# Fitting a minibinder to the loops and strands of cellulose synthase

A glycine sits in a surface loop of our target, and with no side chain in the way, its backbone lies open to a partner. The target is cellulose synthase, or possibly one domain of it, and the binder is an 81-residue minibinder.

Target: MSMSTNSIRYYEEQQCSVQWRSFLGAFSAEFASKGEPGDLRAFMHQLGRTMAAGFHVNDGSSLQALEACMNKVWSEMNWGWVELVEEADALVVAHHASPLKVAFGEHALEWSPALLEGVYAQWFDGLGMDKSLRLTQRAGVFEDGQLFVFDLKKQSEEPSYFTRR

Starting binder: SELRRRFARLLREMGPGKITPNQVFILIILFRLLNADEVEEELSEEERREEDDEMIIFAYRVLGFDDLAEEYEREVRRRRQ

Structure prediction before any mutation:
Amino acid sequence: MSMSTNSIRYYEEQQCSVQWRSFLGAFSAEFASKGEPGDLRAFMHQLGRTMAAGFHVNDGSSLQALEACMNKVWSEMNWGWVELVEEADALVVAHHASPLKVAFGEHALEWSPALLEGVYAQWFDGLGMDKSLRLTQRAGVFEDGQLFVFDLKKQSEEPSYFTRR
Amino acid sequence: SELRRRFARLLREMGPGKITPNQVFILIILFRLLNADEVEEELSEEERREEDDEMIIFAYRVLGFDDLAEEYEREVRRRRQ
């Protein structure tokens, strides 16, 4: 009796089509072998921004309205869903059930969620995000790679007397 | 106050003609995040709601949405009884 094995296979078939899974897995392995993790994240972030530009998220009248607007996009793509939570010094973006682990593999969890980081960063830019704010992925693996958490908060770095950005 | 002056400056720098009423609440949240390190005092839920209400009315006025500001002021007064 292997109820969990059948359940896992069912979820995988819903997250990433068999038609694409083998290709994306191979792409992911070759991509990872040719770059440093920081470069891989930067590429994925930019890819996410490109993806987001094709979708418009323009209802910031409440957190519920913004969340619903984003979730309409995710539902139409079958990319899971998002929860937005305001905290004292951060707006938390919790993305559930994305296809990224199934599509790119477990080894890619250290860089593939930067795609989502780029999507959300692009959407917040469109809503008026100041350049002093930064969206960053929260460290850790949550829900076996089915949950990715990002924090939108003010950049907090000590001044450098010898460098400019 | 000082935060309101900073918020007004932010709205003007963004271009008030580019801002819709639908953005005002999220802009207040984003502004609050931008200034989180200067506001170390904890606000009660009631105090935060009052500050949000005042900031919304203020933003509508700065952006020229006077009818919306008046409507919102009436709603706030209704709630406070």

That glycine is the target's G60. In the starting model, it formed backbone hydrogen bonds with the binder's N22 and I26. The binder's second helix ran from there past the target's L127, G128 and L133 toward D89 and K154. Binder R32 and D37 made salt bridges with target E86 and K154, respectively.

Every structure and outcome here was computed, by comparing predicted interfaces, and none was measured. Each step mutated the parent sequence, meaning the best design up to that point. Mutations always refer to the binder.

## Step 1: F25M, I29A, A36E

This variant was predicted to associate with the target far less readily than the parent sequence. F25 had rested against target S61 and S62, I29 against L63 and E86, and A36 against D89. No reliable binding geometry emerged afterward. Alanine may have left a gap, and glutamate may have been repelled by D89, but the causes could not be separated.

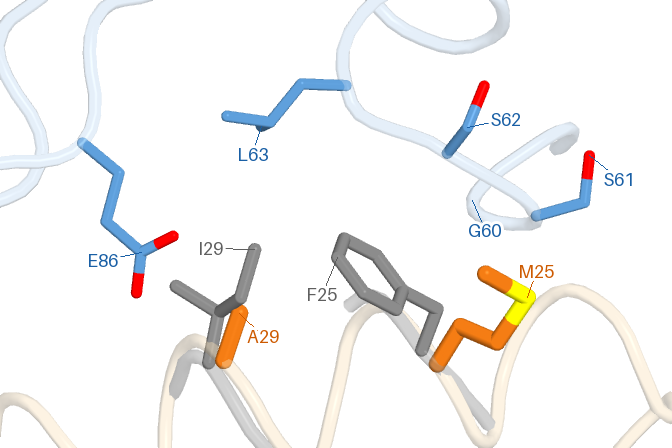
F25M and I29A overlaid on the parent's pose near target S61, S62, L63 and E86, with old side chains gray, new ones orange and target residues blue. Each close-up shows one of several predicted models, with close polar atoms joined by dashes; the text follows the consensus of the predictions, so the two can differ.

## Step 2: L30W, R32Y

In the model, this variant seemed to bind far less strongly than the parent sequence. It could not be placed with confidence. Tryptophan may have been too bulky where L30 met target L133, and tyrosine lacked the charge that had paired R32 with target E86.

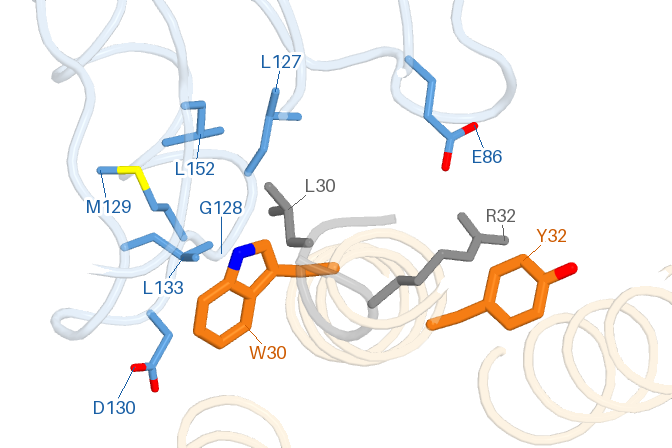
L30W and R32Y overlaid on the parent's pose near target E86, L133 and L152.

## Step 3: L27M, L34Y

This pair was predicted to be detrimental to binding. M27 touched target G128, as leucine had. Y34 kept a backbone hydrogen bond to target K154 and lay against S132 and K154, but gave up leucine's contacts with D130 and L133. Binder Q23 also lost its hydrogen bond to the target's L127 backbone. The ring perhaps fitted less snugly than leucine.

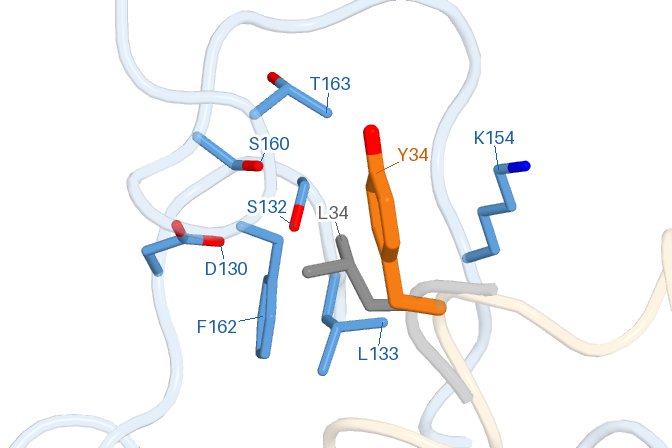
L34Y with target D130, S132, L133 and K154.

## Step 4: I29L, D37Y

The variant was expected to associate far less readily than the parent sequence, and its placement was uncertain. Tyrosine could not replace the salt bridge from D37 to target K154. Leucine also moved the side chain's branch point beside target L63 and E86, so either mutation could have been responsible.

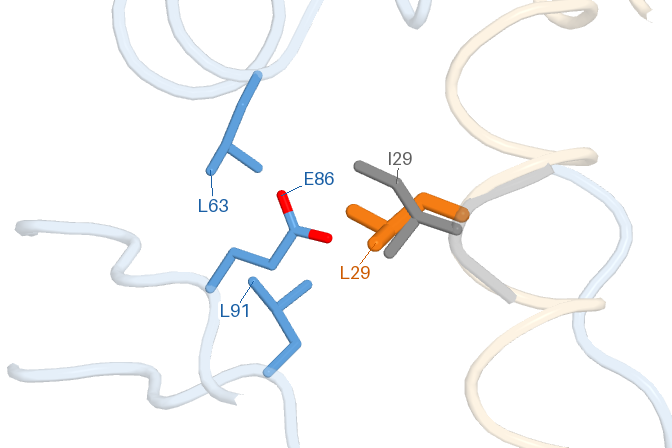
I29L with target L63, E86 and L91.

## Step 5: Q23T, F25S

Modelled binding came out weaker than that of the parent sequence. Q23 had hydrogen-bonded to the target's L127 backbone, whereas the shorter threonine only grazed G60 and L127. S25 gained a hydrogen bond to the target's S61 backbone but lost contact with S62, and binder I26 picked up target L63. These gains apparently did not repay the lost reach and ring surface.

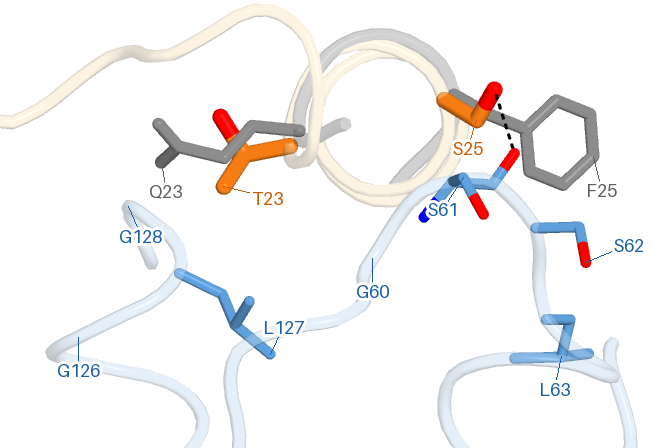
Q23T and F25S with target G60, S61, S62 and L127.

## Step 6: I29V, L33I

These mutations were predicted to benefit binding, and the variant became the parent sequence. V29 stayed against target E86 while letting go of L63. I33 kept target D89 and A90 and exchanged L152 for L91 and K153. Binder L34 lost its backbone hydrogen bond to K154.

Valine and isoleucine both branch close to the backbone, and their compact shapes may have seated the helix better against the target's strands. Neither was tested alone.

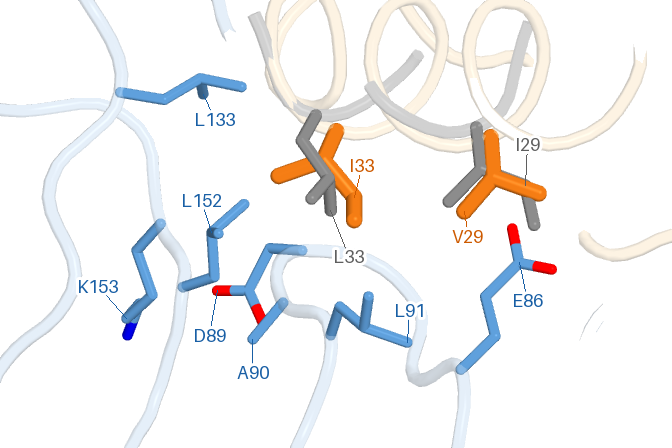
I29V and L33I with target E86, D89, A90, L91 and K153.

## Step 7: I33Y, A36G

The predictions had this variant associating far less readily than the new parent sequence, with no dependable arrangement of the complex. Tyrosine may have crowded the space isoleucine filled beside target A90 and L91. Glycine removed the methyl group that had touched target D89 and may have loosened the end of the helix.

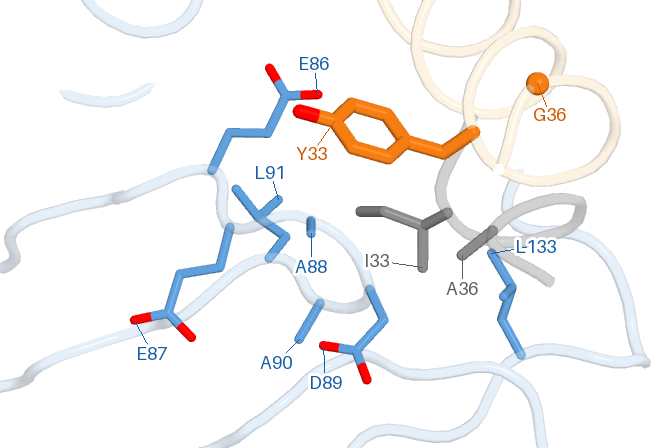
I33Y and A36G overlaid on the parent's pose near target D89, A90 and L91.

## Step 8: I33S, L34F

Binding appeared far weaker in the model, which again failed to settle on a pose. Serine offered little nonpolar surface to target A90 and L91, while phenylalanine put a rigid ring where L34 had met D130, S132 and L133. Together with step 7, this suggested that position 33 had a narrow size range.

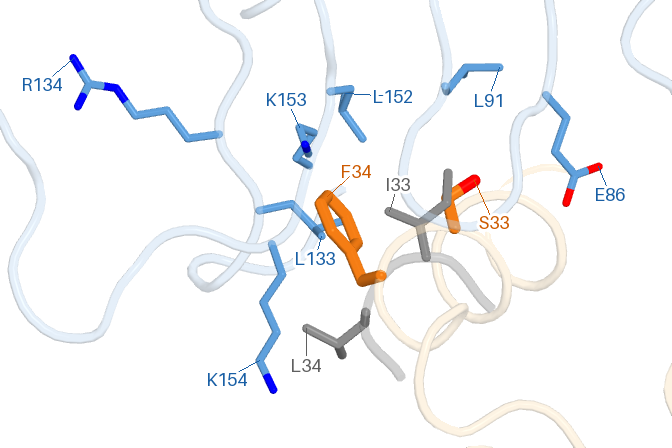
I33S and L34F overlaid on the parent's pose near target L91, L133 and K153.

## Step 9: N22H, I33M

This combination was predicted to be highly detrimental relative to the parent sequence. No trustworthy pose remained to inspect. N22 had bonded to target G60 and S61 through its backbone, which histidine could in principle also do, although its ring might disturb the loop. Methionine kept position 33 nonpolar but lacked the branching of leucine and isoleucine.

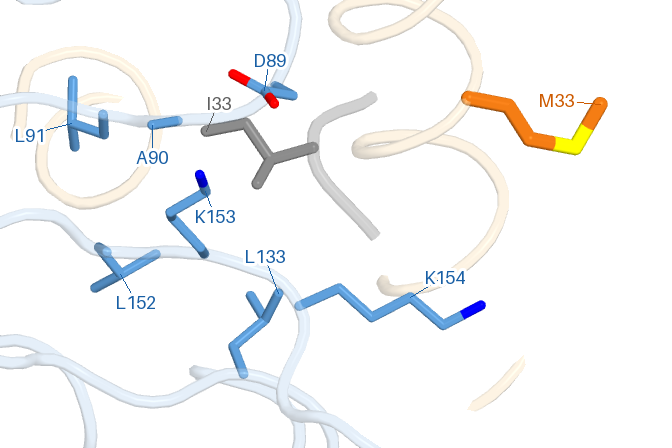
I33M overlaid on the parent's pose near target A90, L91, L152 and K153.

## Step 10: E2R, A36P

The variant was computed to associate less readily than the parent sequence. Position 2, in the first helix, made no lasting target contact with either side chain. A36 had sat against target D89, whereas proline only brushed A88, D89 and K154. Its constrained backbone was the more obvious suspect, though the charge reversal could have mattered too.

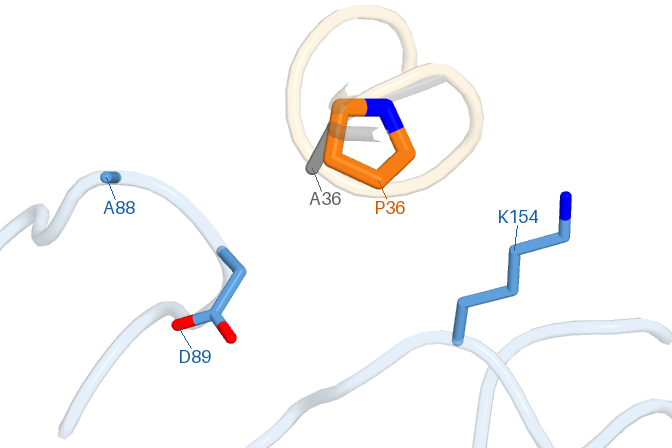
A36P with target A88, D89 and K154.

## Step 11: F25Y, L27Q, I57V

This variant was modelled as binding more strongly than the parent sequence, and all three mutations were carried forward. Y25 preserved the aromatic contact with target S61 and S62. Where L27 had simply leaned on target G128, glutamine hydrogen-bonded to the backbones of L127 and G128. Position 57, in the third helix, stayed clear of the target.

Elsewhere, binder Q23 lost its bond to L127, I26 its contact with L127, and L30 its contact with M129. An amide suits exposed backbone, so Q27 plausibly helped offset these losses, but its contribution was not isolated.

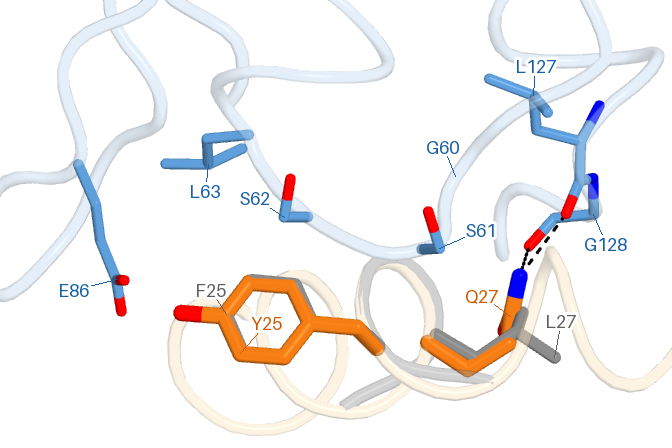
F25Y and L27Q with target S61, S62, L127 and G128.

## Step 12: Q27M, L34Y

Relative to the updated parent sequence, these mutations were expected to harm binding severely. Methionine gave up glutamine's hydrogen bonds and only skimmed target L127 and F162. Y34 reached F162 but left D130, and binder M14 lost touch with target G128.

Other contacts returned: binder Q23 with L127, L30 with M129, and D37 with K154. They evidently did not compensate. The same two side chains had fared poorly in step 3, and the larger drop here may have reflected the loss of Q27.

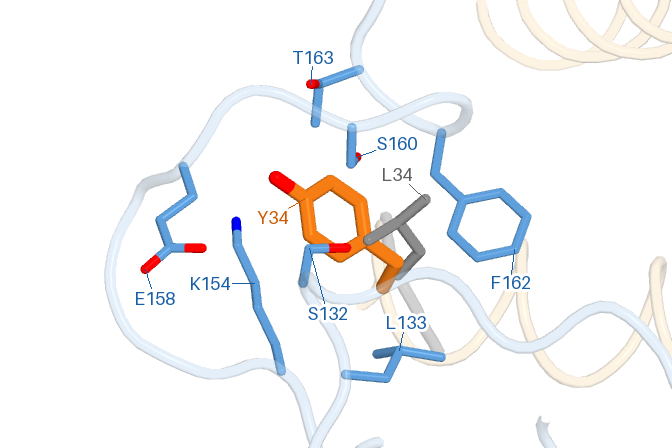
L34Y with target S132, L133, K154 and F162.

## Step 13: I26K, L30N

Predicted association fell far below that of the parent sequence, and the binder found no convincing position. I26 had nestled against target G60 and L66, and L30 against L133 and L152. Putting a charge and an amide against those leucines probably spoiled the hydrophobic middle of the interface.

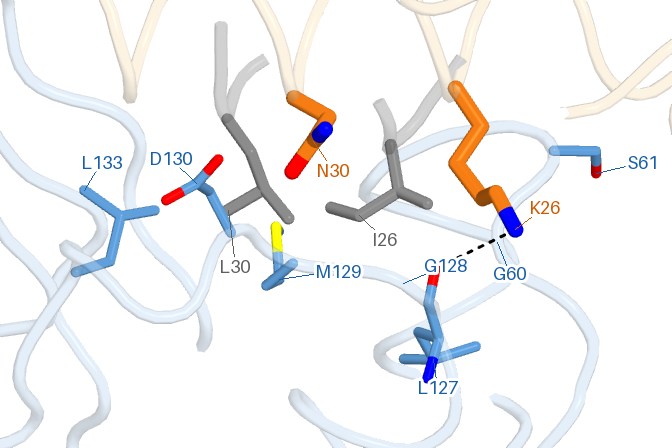
I26K and L30N overlaid on the parent's pose near target G60, L127 and L133.

## Step 14: M14K, T20P

The model suggested stronger binding than for the parent sequence, so this variant took its place. M14, in the first helix, had rested against target G128, and lysine now hydrogen-bonded to that backbone. Binder Q27 gave up its own bond to G128, Q23 gained one to the target's N58 backbone, and D37 regained its salt bridge with K154.

Lysine's long reach and amino group suit an exposed carbonyl. Position 20 had no steady target contact before or after, though proline may have stiffened the loop leading into the second helix.

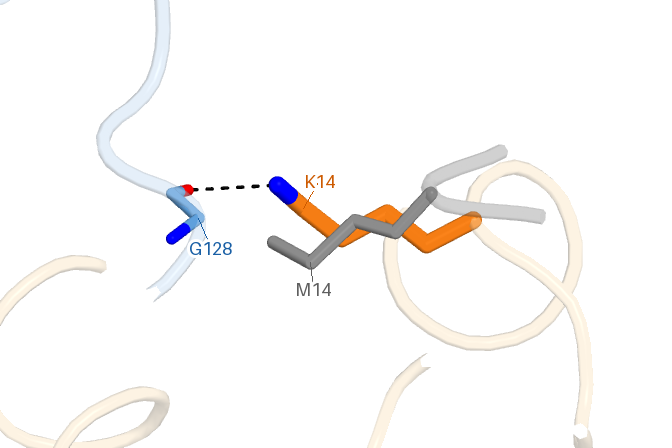
M14K with target G128.

## Step 15: R32K, D37P

These mutations were predicted to be strongly detrimental to binding. K32 maintained the salt bridge with target E86, but P37 lost the one with K154 and made no lasting contact. That pointed toward position 37, although proline's effect on the backbone or lysine's different geometry could also have contributed.

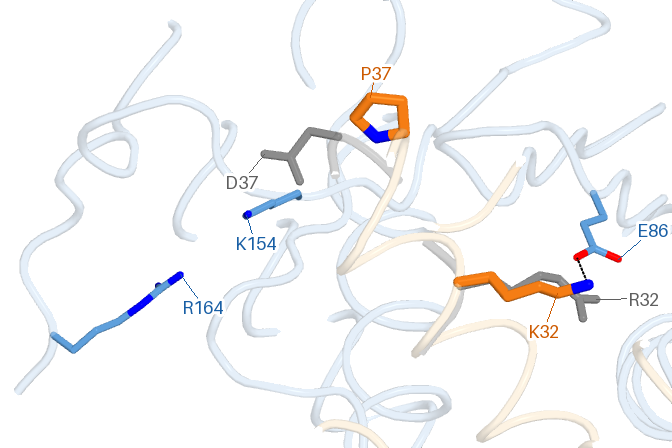
R32K and D37P with target E86, K154 and R164.

## Step 16: E50R, F65W

This variant was predicted to associate about as readily as the parent sequence, which was retained. Position 50 in the third helix and position 65 in a loop made no persistent target contact before or after, consistent with the neutral result.

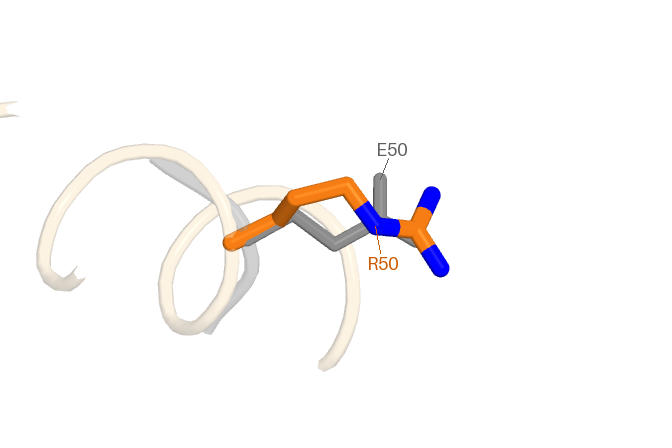
E50R, with no target residue close enough to be drawn.

## The resulting design

The best design came from step 14 and carried M14K, T20P, F25Y, L27Q, I29V, L33I and I57V. Its interface was modelled with confidence, and its predicted binding was far better than that of the starting binder.

Final binder: SELRRRFARLLREKGPGKIPPNQVYIQIVLFRILNADEVEEELSEEERREEDDEMIVFAYRVLGFDDLAEEYEREVRRRRQ

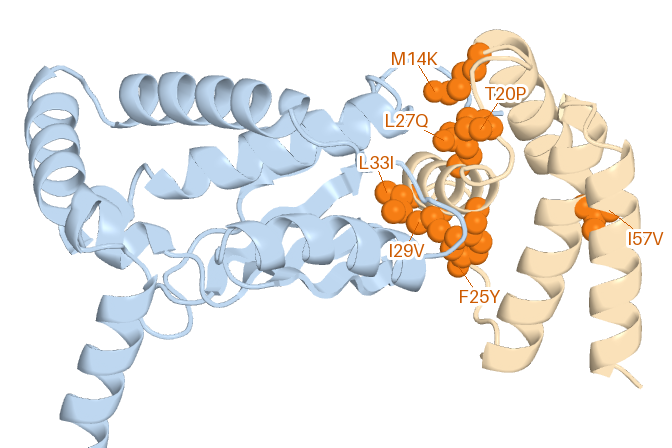
The final complex, with the target pale blue, the binder pale orange and side chains that differ from the start as orange spheres.

## What this target wants

Because mutations always came in groups, these preferences are inferences. The predictions favored medium-sized, branched, nonpolar side chains along the binder's second helix: I26 against target G60 and L66, V29 beside E86, L30 against L133 and L152, I33 against A90 and L91, and L34 against D130 and L133.

Around that core, they favored polar groups that reach the target's backbone: K14 to G128, Q27 to L127, and N22 and Q23 to N58. The backbones of binder N22 and I26 paired with target G60, and an aromatic ring at 25 covered S61 and S62. At the far end, the favored design kept a positive charge at 32 for target E86, alanine at 36 beside D89, and a negative charge at 37 for K154.

The predictions argued against aromatic rings at 30, 33 and 34, polar side chains at 26, 30 and 33, and replacing A36 or D37. Even mild swaps, such as leucine at 29 or methionine at 33, appeared in variants predicted to bind far worse, so shape seemed to matter as well as hydrophobicity.